Interviewer: The target is the alpha subunit of glycyl-tRNA synthetase from Bacteroidota, or possibly one domain of it: MKKIIYLLLLITGSISAQTLHIYGGKDHDVYLGCLNCDNYNSDSVWNEYGKYGNSYNSNSIWNEYGNYGGGYSDTSPWNRYANNPPVIVDKQGNFYGYFTINEYKDKRANFDLALYLYEYYDMIRKDVGEWYKKIFD

The starting design is a 69-residue minibinder: MTLKEFLKKFKSSKIYKKYSDSLEGDQAYYFLLIMIKQGKSPKEIIKLVDNRNFSPEMKKFLKEELKEV

Modelled complex:
């Protein structure tokens, strides 16, 4: 909680403390979790026991065998050739871009946290809890 | 029609395609998606459209079409 507040205040100040949410699927209507929530939040991709952070769950970006985490899935952020990668939005409906390691995807999200995850996703999914500490502590 | 059906129709609309090279088309689509997921009514969404940074054409289209939902 405190470290998430620090990060949001540094980026956006008091009026823009926005949580970032991931939506996937061909129509981008499948919720895939909160990208910058604390690791106890049930929506957090950092909750390794939760619906969106557990690497065995079908709606987890960390599931390397799933539709939303597999390296060959067209709906995964981790497919360099995906045409339908997830998107990042906030609760006001602002669009932050496509969440994807496909460097050629038009309107690709390019804020610092996204760029960090593009580089380290393969290691992160092997130990989500430890990497949460590295990124947000 | 439902708001979810409207969202799908919007994605295939001429106005979405007209603004598809700019960020505005996707911003309008994901704005609608999020408002629908939050359970906003068409009337509530119409009020929010006025405060969005959309072109006058996009605002007019969204407000007129949402009145029919």
């Amino acid at each position: 909680m405190k470290k998430i507040i620090y990060l949001l205040l540094l980026i956006t100040g008091s009026i823009s403390a926005q949580t970032l949410h991931i939506y996937g699927g061909k129509d981008h209507d499948v919720y895939l979790g909160c990208l910058n929530c604390d690791n106890y939040n049930s929506d957090s991709v950092w909750n390794e026991y939760g619906k969106y952070g557990n690497s065995y769950n079908s709606n987890s970006i960390w599931n390397e065998y799933g539709n939303y985490g597999g390296g060959y899935s067209d709906t995964s952020p981790w497919n360099r050739y995906a045409n339908n990668p997830p998107v990042i939005v906030d609760k006001q409906g602002n669009f932050y871009g496509y969440f994807t390691i496909n460097e050629y995807k038009d309107k690709r999200a390019n804020f610092d946290l996204a760029l960090y995850l593009y580089e380290y996703y393969d290691m992160i999914r092997k130990d989500v809890g430890e990497w949460y500490k590295k990124i947000f502590d | 029609m439902t708001l979810k059906e409207f969202l799908k129709k919007f994605k295939s609309s001429k106005i979405y395609k007209k603004y598809s090279d700019s960020l505005e088309g996707d911003q309008a689509y994901y704005f609608l998606l999020i408002m629908i997921k939050q359970g906003k009514s068409p009337k509530e969404i119409i009020k929010l459209v006025d405060n969005r940074n959309f072109s006058p054409e996009m605002k007019k289209f969204l407000k007129e079409e949402l009145k029919e939902v």

Where do they meet?

Designer: The binder's third helix lies across target strands bearing Tyr23, Asp29, Val87 and Val89, and target loops bearing His28 and Lys91 through Phe95. Binder loops reach the target's Lys107, Gln92 and Asn94. All structures here are computed rather than measured, as is every verdict on whether binding rises, falls or holds.

Interviewer: The first candidate is p.Leu33Phe. In that binder helix, Leu33 rests against the target's His28 and Asp29. What happens?

Designer: The substitution is predicted to be helpful and enters the parent sequence, on which subsequent candidates are built. Phe33 keeps both neighbors and reaches target Tyr23. Aromatic packing probably outweighs the losses nearby: binder Tyr30 stops packing on His28, and binder Lys37 loses its hydrogen bond to the Asp29 backbone.

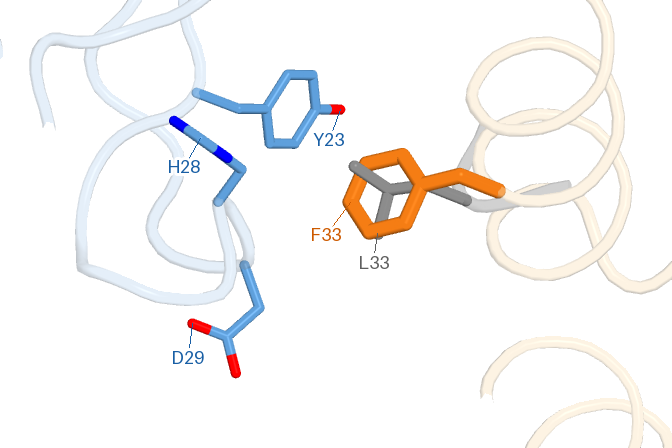
The p.Leu33Phe substitution beside Tyr23, His28 and Asp29, with the old side chain gray, the new orange and target residues blue. Dashes in these pictures mark polar contacts in a single prediction; the text counts only contacts that most of the models share.

Interviewer: One turn along, Ile34 sits against the target's Tyr23, Val89, Lys91 and Gly93. What about p.Ile34Met?

Designer: It is predicted to be harmless, scoring about level, and the parent sequence stays. Methionine lets go of Lys91 but keeps the rest, so a flexible hydrophobic chain seems an adequate replacement.

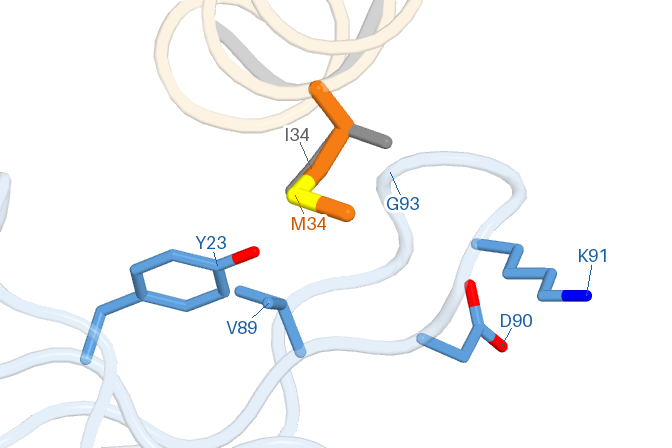
The p.Ile34Met substitution with target Tyr23, Val89, Asp90, Lys91 and Gly93.

Interviewer: And p.Phe33Asp, replacing the ring against target Tyr23, His28 and Asp29?

Designer: That is a poorer predicted binder. Aspartate only grazes His28. It likely costs the ring's packing while placing a negative charge near the target's Asp29.

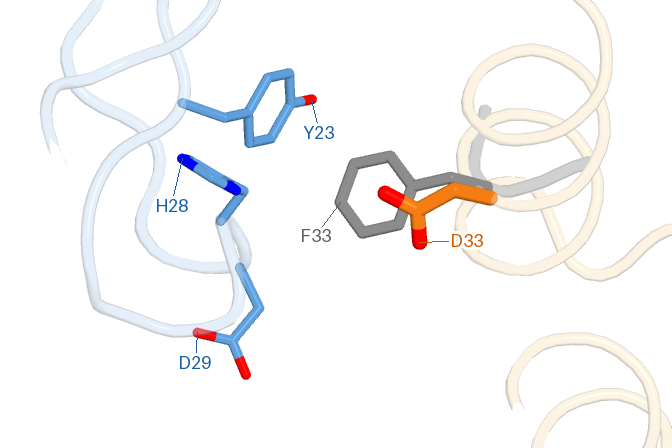
The p.Phe33Asp substitution with target Tyr23, His28 and Asp29.

Interviewer: Further along the helix, Gln38 hydrogen-bonds to the backbone of target Lys91. How does p.Gln38Asp fare?

Designer: It scores below the parent sequence. Asp38 makes no lasting contact, plausibly because it is shorter and lacks an amide to donate a hydrogen bond.

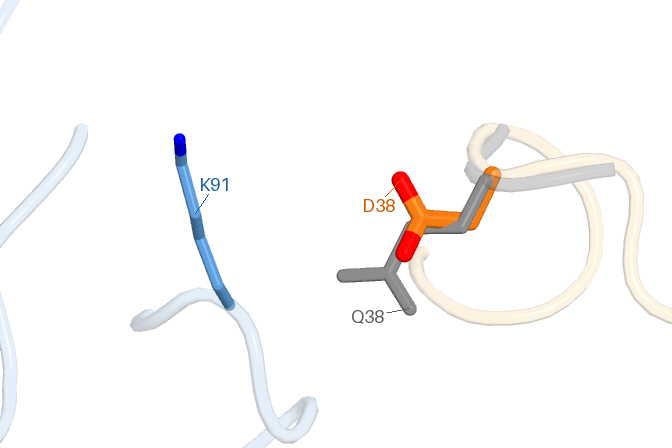
The p.Gln38Asp substitution with target Lys91.

Interviewer: What if p.Gln38Gly replaces that same link to Lys91?

Designer: This is predicted to destabilize the complex too. Glycine has no stable hold on the target. Both results point to the missing hydrogen bond, although glycine may also loosen the helix.

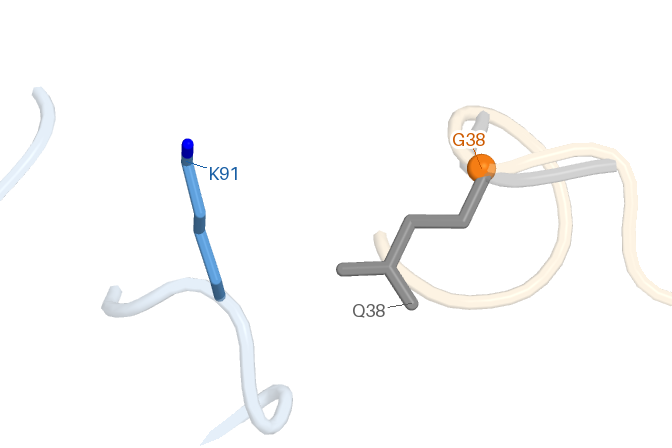
The p.Gln38Gly substitution with target Lys91.

Interviewer: Earlier in the helix, Gln27 leans on target Phe95 and hydrogen-bonds to its backbone. What does p.Gln27Asn do?

Designer: It gives a better predicted binder and is carried forward. Asn27 keeps the hydrogen bond but gives up the packing. A shorter amide may be easier to hold in place, though the contacts alone don't explain the gain.

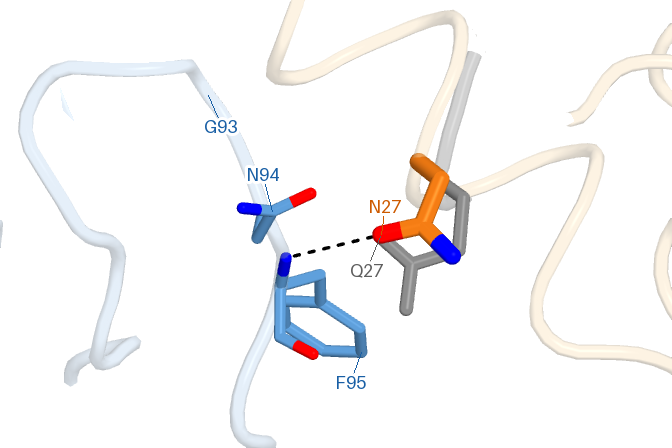
The p.Gln27Asn substitution with target Gly93, Asn94 and Phe95.

Interviewer: Next is p.Ser22Gly/p.Arg52Gln, both in binder loops. Ser22 now only brushes target Lys107, while Arg52 hydrogen-bonds to target Asn94 and the Gln92 backbone.

Designer: The pair scores far below the parent sequence. Gly22 makes a backbone hydrogen bond to Lys107, but Gln52 scarcely reaches Gln92. I suspect the loss of arginine's bonds, though this candidate cannot separate the substitutions.

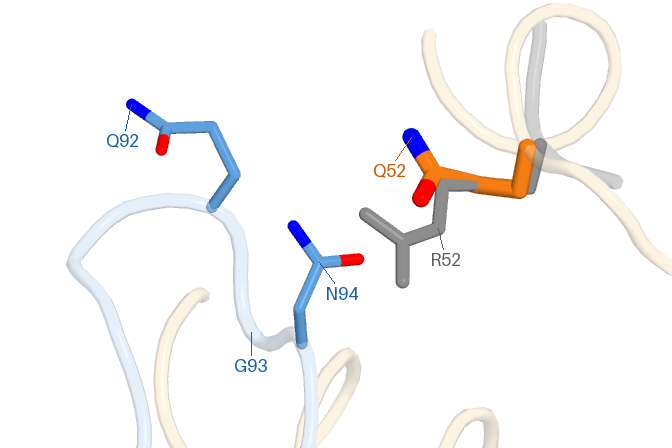
The p.Arg52Gln substitution with target Gln92, Gly93 and Asn94.

Interviewer: How about p.Ser22Gly/p.Phe33Trp, changing the serine near target Lys107 and the ring on Tyr23, His28 and Asp29?

Designer: Together they are predicted to be harmful. Gly22 again bonds to Lys107, and Trp33 has the same neighbors as phenylalanine. The larger ring may fit awkwardly, but the contacts offer no clear cause.

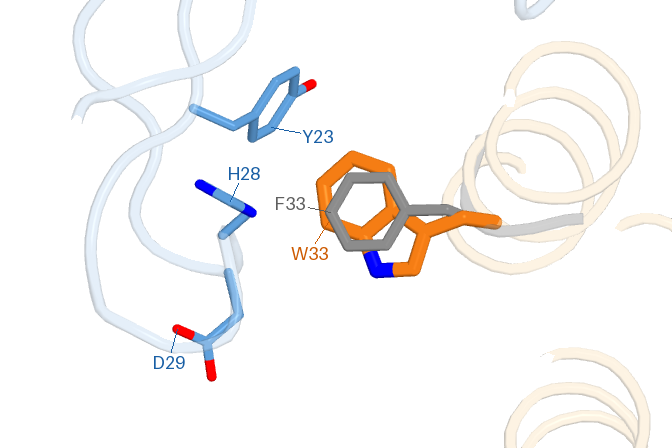
The p.Phe33Trp substitution with target Tyr23, His28 and Asp29.

Interviewer: In the helix, Phe31 shares a backbone-to-backbone hydrogen bond with target Gly93, and Arg52 holds Gln92 and Asn94. What follows from p.Phe31Met/p.Arg52Lys?

Designer: The result is a poorer predicted binder. Met31 only skims Gln92 and Gly93, and Lys52 keeps the Gln92 bond without Asn94. Binder Tyr30 gains packing on Gly93, apparently too little to compensate. Either substitution could be responsible.

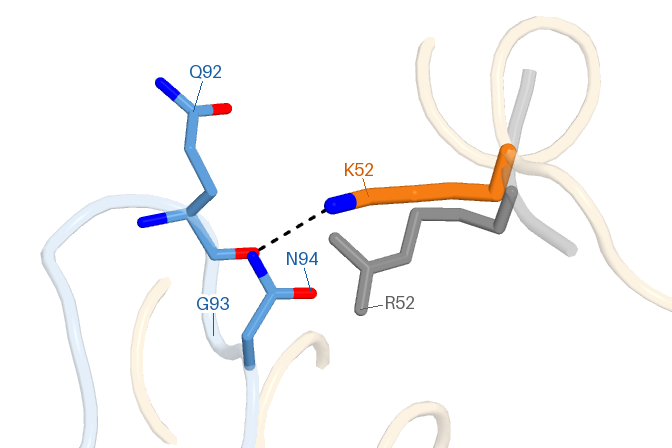
The p.Arg52Lys substitution with target Gln92, Gly93 and Asn94.

Interviewer: Given Ser22's faint touch on target Lys107, does p.Ser22Ala matter?

Designer: It scores below the parent sequence. Ala22 has no persistent target contact. So small a loss explains little, and the loop's preferred shape may be involved.

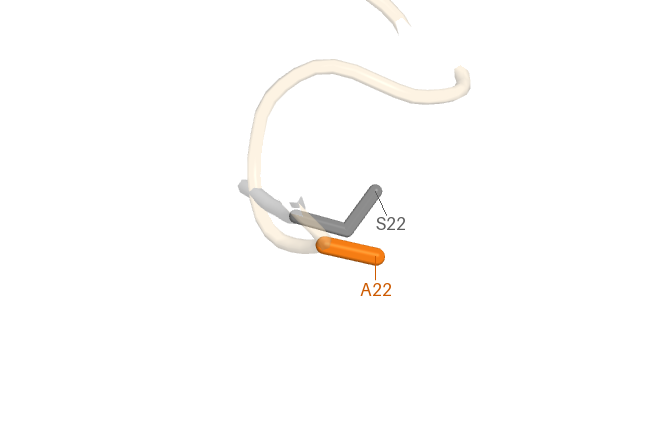
The p.Ser22Ala substitution, with the old binder laid onto the new pose and no target residue near enough to draw.

Interviewer: And p.Arg52Glu, reversing the charge of the residue bonded to target Gln92 and Asn94?

Designer: That is predicted to destabilize the complex. Glu52 hardly meets Gln92, and binder Ser20 loses its backbone bond to target Lys107. A carboxylate cannot donate hydrogen bonds as arginine does, which probably matters here.

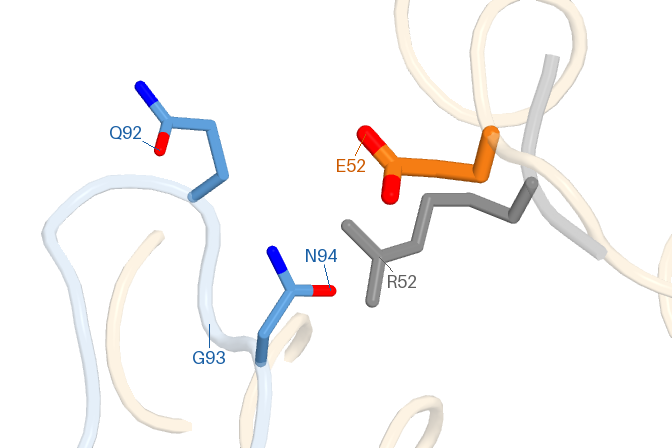
The p.Arg52Glu substitution with target Gln92, Gly93 and Asn94.

Interviewer: Tyr30, within the helix, hydrogen-bonds to target His28 and lies over Val87, Val89 and Phe95. What about p.Tyr30Leu?

Designer: It is predicted to be very harmful. The binder has no reliably modelled placement, so I cannot describe new contacts. Leucine may be too small to cover this hydrophobic patch, and it also lacks the hydroxyl.

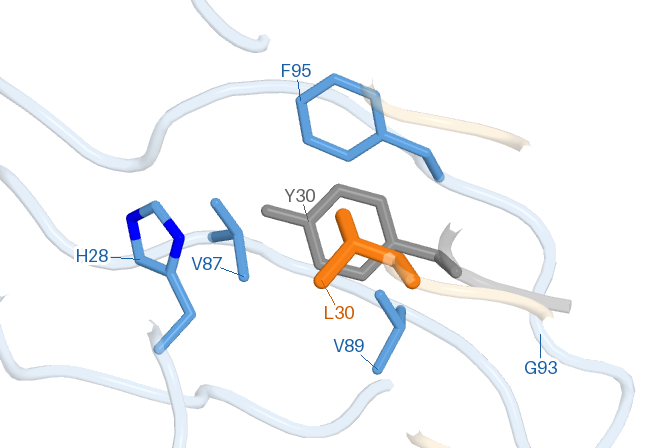
The p.Tyr30Leu substitution with target His28, Val87, Val89, Gly93 and Phe95.

Interviewer: Then p.Arg52Phe puts a ring in place of the arginine bonded to target Gln92 and Asn94.

Designer: This is a much poorer predicted binder. Phe52 rests on Gln92 without hydrogen bonding, and binder Phe33 loses touch with target Asp29. Packing seems a weak replacement for polar bonds at this loop.

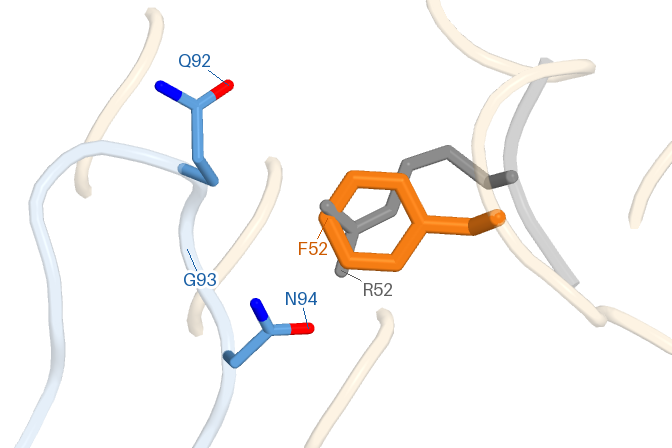
The p.Arg52Phe substitution with target Gln92, Gly93 and Asn94.

Interviewer: Consider p.Tyr30Phe/p.Ile34Tyr. Tyr30 touches the target's His28, Val87, Val89 and Phe95, and Ile34 its Tyr23, Val89, Lys91 and Gly93.

Designer: This candidate scores far below the parent sequence. Phe30 retains the hydrophobic patch and adds Gly93, but cannot bond to His28. Tyr34 keeps only Tyr23 and Lys91. Binder Gln38 loses its Lys91 bond, while binder Ser20 gains one to Lys107. A bulky ring at 34 may crowd the helix away, but neither substitution is isolated.

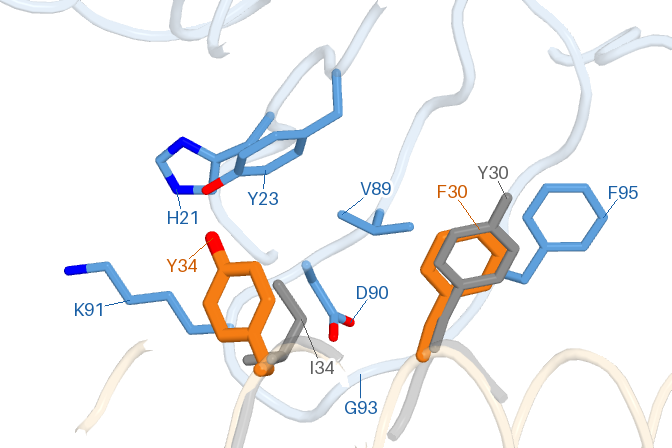
The p.Tyr30Phe/p.Ile34Tyr pair with target His21, Tyr23, Val89, Asp90, Lys91, Gly93 and Phe95.

Interviewer: What of p.Asn27Gln/p.Arg52His? Asn27 bonds to the target's Phe95 backbone, and Arg52 to Gln92 and Asn94.

Designer: The combination is predicted to destabilize the complex greatly. Yet His52 keeps arginine's partners, and Gln27 keeps the Phe95 bond, adds one to Asn94 and packs against both. These contacts don't account for the drop. Undoing the earlier gain at 27 and giving up arginine's charge might each contribute.

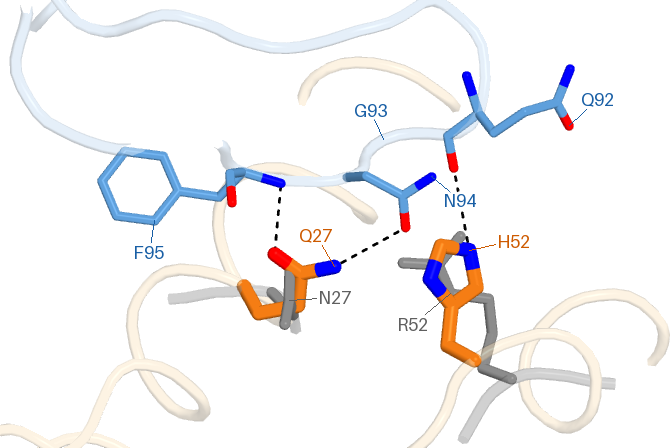
The p.Asn27Gln/p.Arg52His pair with target Gln92, Gly93, Asn94 and Phe95.

Interviewer: Now p.Ile34Met returns, on a parent sequence containing Asn27. Ile34 still touches target Tyr23, Val89, Lys91 and Gly93.

Designer: This time it is predicted to stabilize the complex, and it is kept. Met34 retains all those neighbors, including Lys91, and binder Tyr30 gains packing on Gly93. The flexible chain may settle better in this background, but the earlier tie argues for caution about methionine's advantage.

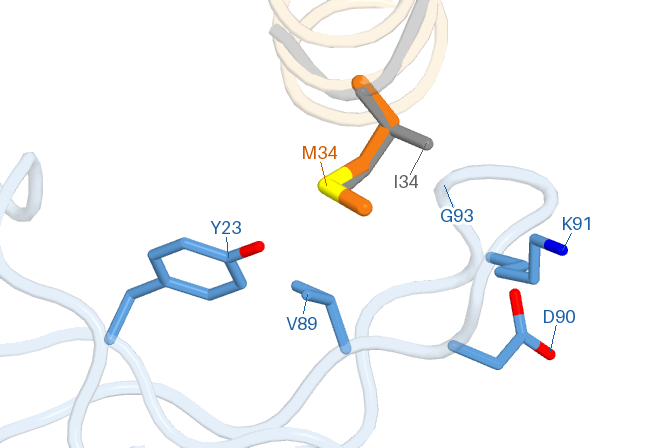
The p.Ile34Met substitution with target Tyr23, Val89, Asp90, Lys91 and Gly93.

Interviewer: And p.Ser22Gly/p.Pro56Glu? At this point neither the loop's Ser22 nor Pro56, in the binder's fifth helix, steadily touches the target.

Designer: The pair scores above the parent sequence, and both are carried forward. Gly22 forms its backbone bond to target Lys107, while Glu56 remains out of contact. Glycine's flexibility may let the loop turn toward the lysine, but Glu56 could help within the binder, so the credit stays undivided.

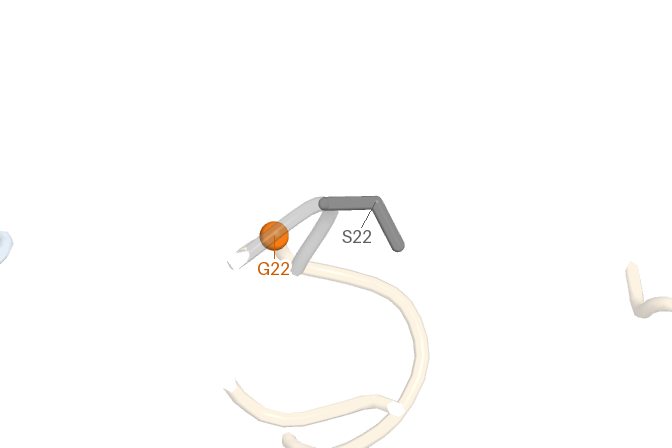
The p.Ser22Gly substitution, with no target residue near enough to draw.

Interviewer: With Gly22's backbone bonded to target Lys107, what does p.Gly22Ala do?

Designer: It makes a far poorer predicted binder. Ala22 has no lasting contact. This suggests the bond benefits from a backbone shape that glycine adopts easily and alanine resists.

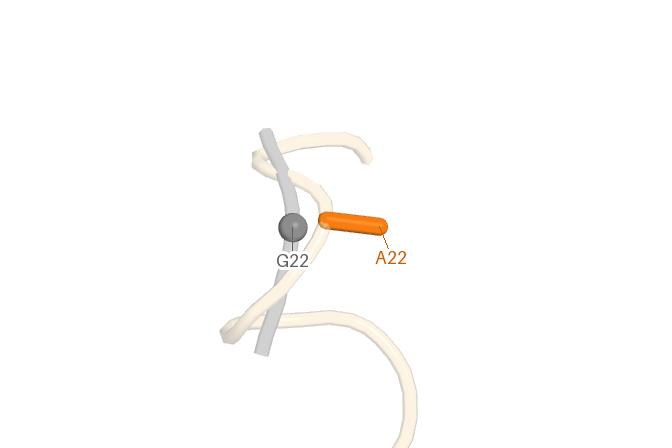
The p.Gly22Ala substitution, with no target residue near enough to draw.

Interviewer: What about p.Arg52Gln alone, with Arg52 still bonded to target Gln92 and Asn94?

Designer: It is predicted to be harmful. Gln52 again makes only glancing contact with Gln92, presumably lacking arginine's reach. That supports the suspicion that it contributed to the earlier drop alongside Gly22.

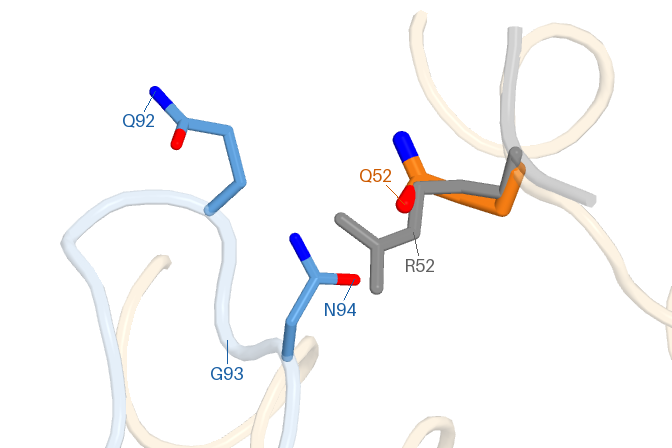
The p.Arg52Gln substitution with target Gln92, Gly93 and Asn94.

Interviewer: Which design comes out best overall?

Designer: The one carrying p.Ser22Gly/p.Gln27Asn/p.Leu33Phe/p.Ile34Met/p.Pro56Glu. It is a far better predicted binder than the start, with a confidently modelled interface: MTLKEFLKKFKSSKIYKKYSDGLEGDNAYYFLFMMIKQGKSPKEIIKLVDNRNFSEEMKKFLKEELKEV

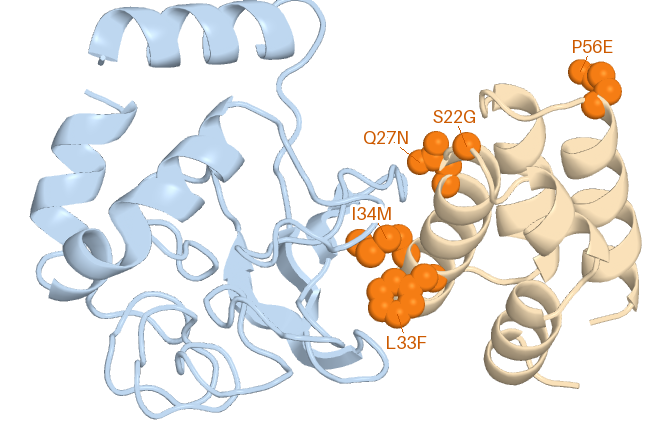
The whole final complex, with the target pale blue, the binder pale orange and side chains that differ from the start as orange spheres.

Interviewer: So what does this target want from a binder?

Designer: The predictions favor a helix with a hydrophobic center: Tyr30 over the target's Val87, Val89, Gly93 and Phe95, Phe33 against its Tyr23 and Asp29, and methionine, or nearly as well isoleucine, at 34 between its Tyr23 and Val89.

Around that center, they favor hydrogen bonds to the target's loop backbone: Asn27 to Phe95, the Phe31 backbone to Gly93, Gln38 to Lys91, and Arg52 to Gln92, with arginine also holding Asn94. Target Lys107 is met by the backbones of Ser20 and a flexible Gly22. Binder Leu23 and Asp26 flank Phe95 and Lys107, with Asp26 forming a salt bridge to the lysine, though neither is varied here.

They disfavor alanine at 22, leucine at 30, aspartate at 33, aspartate or glycine at 38, and glutamine, glutamate or phenylalanine at 52. Tryptophan at 33, phenylalanine at 30, methionine at 31, tyrosine at 34, and lysine or histidine at 52 appear only in lower-scoring pairs, so the case against each is less certain.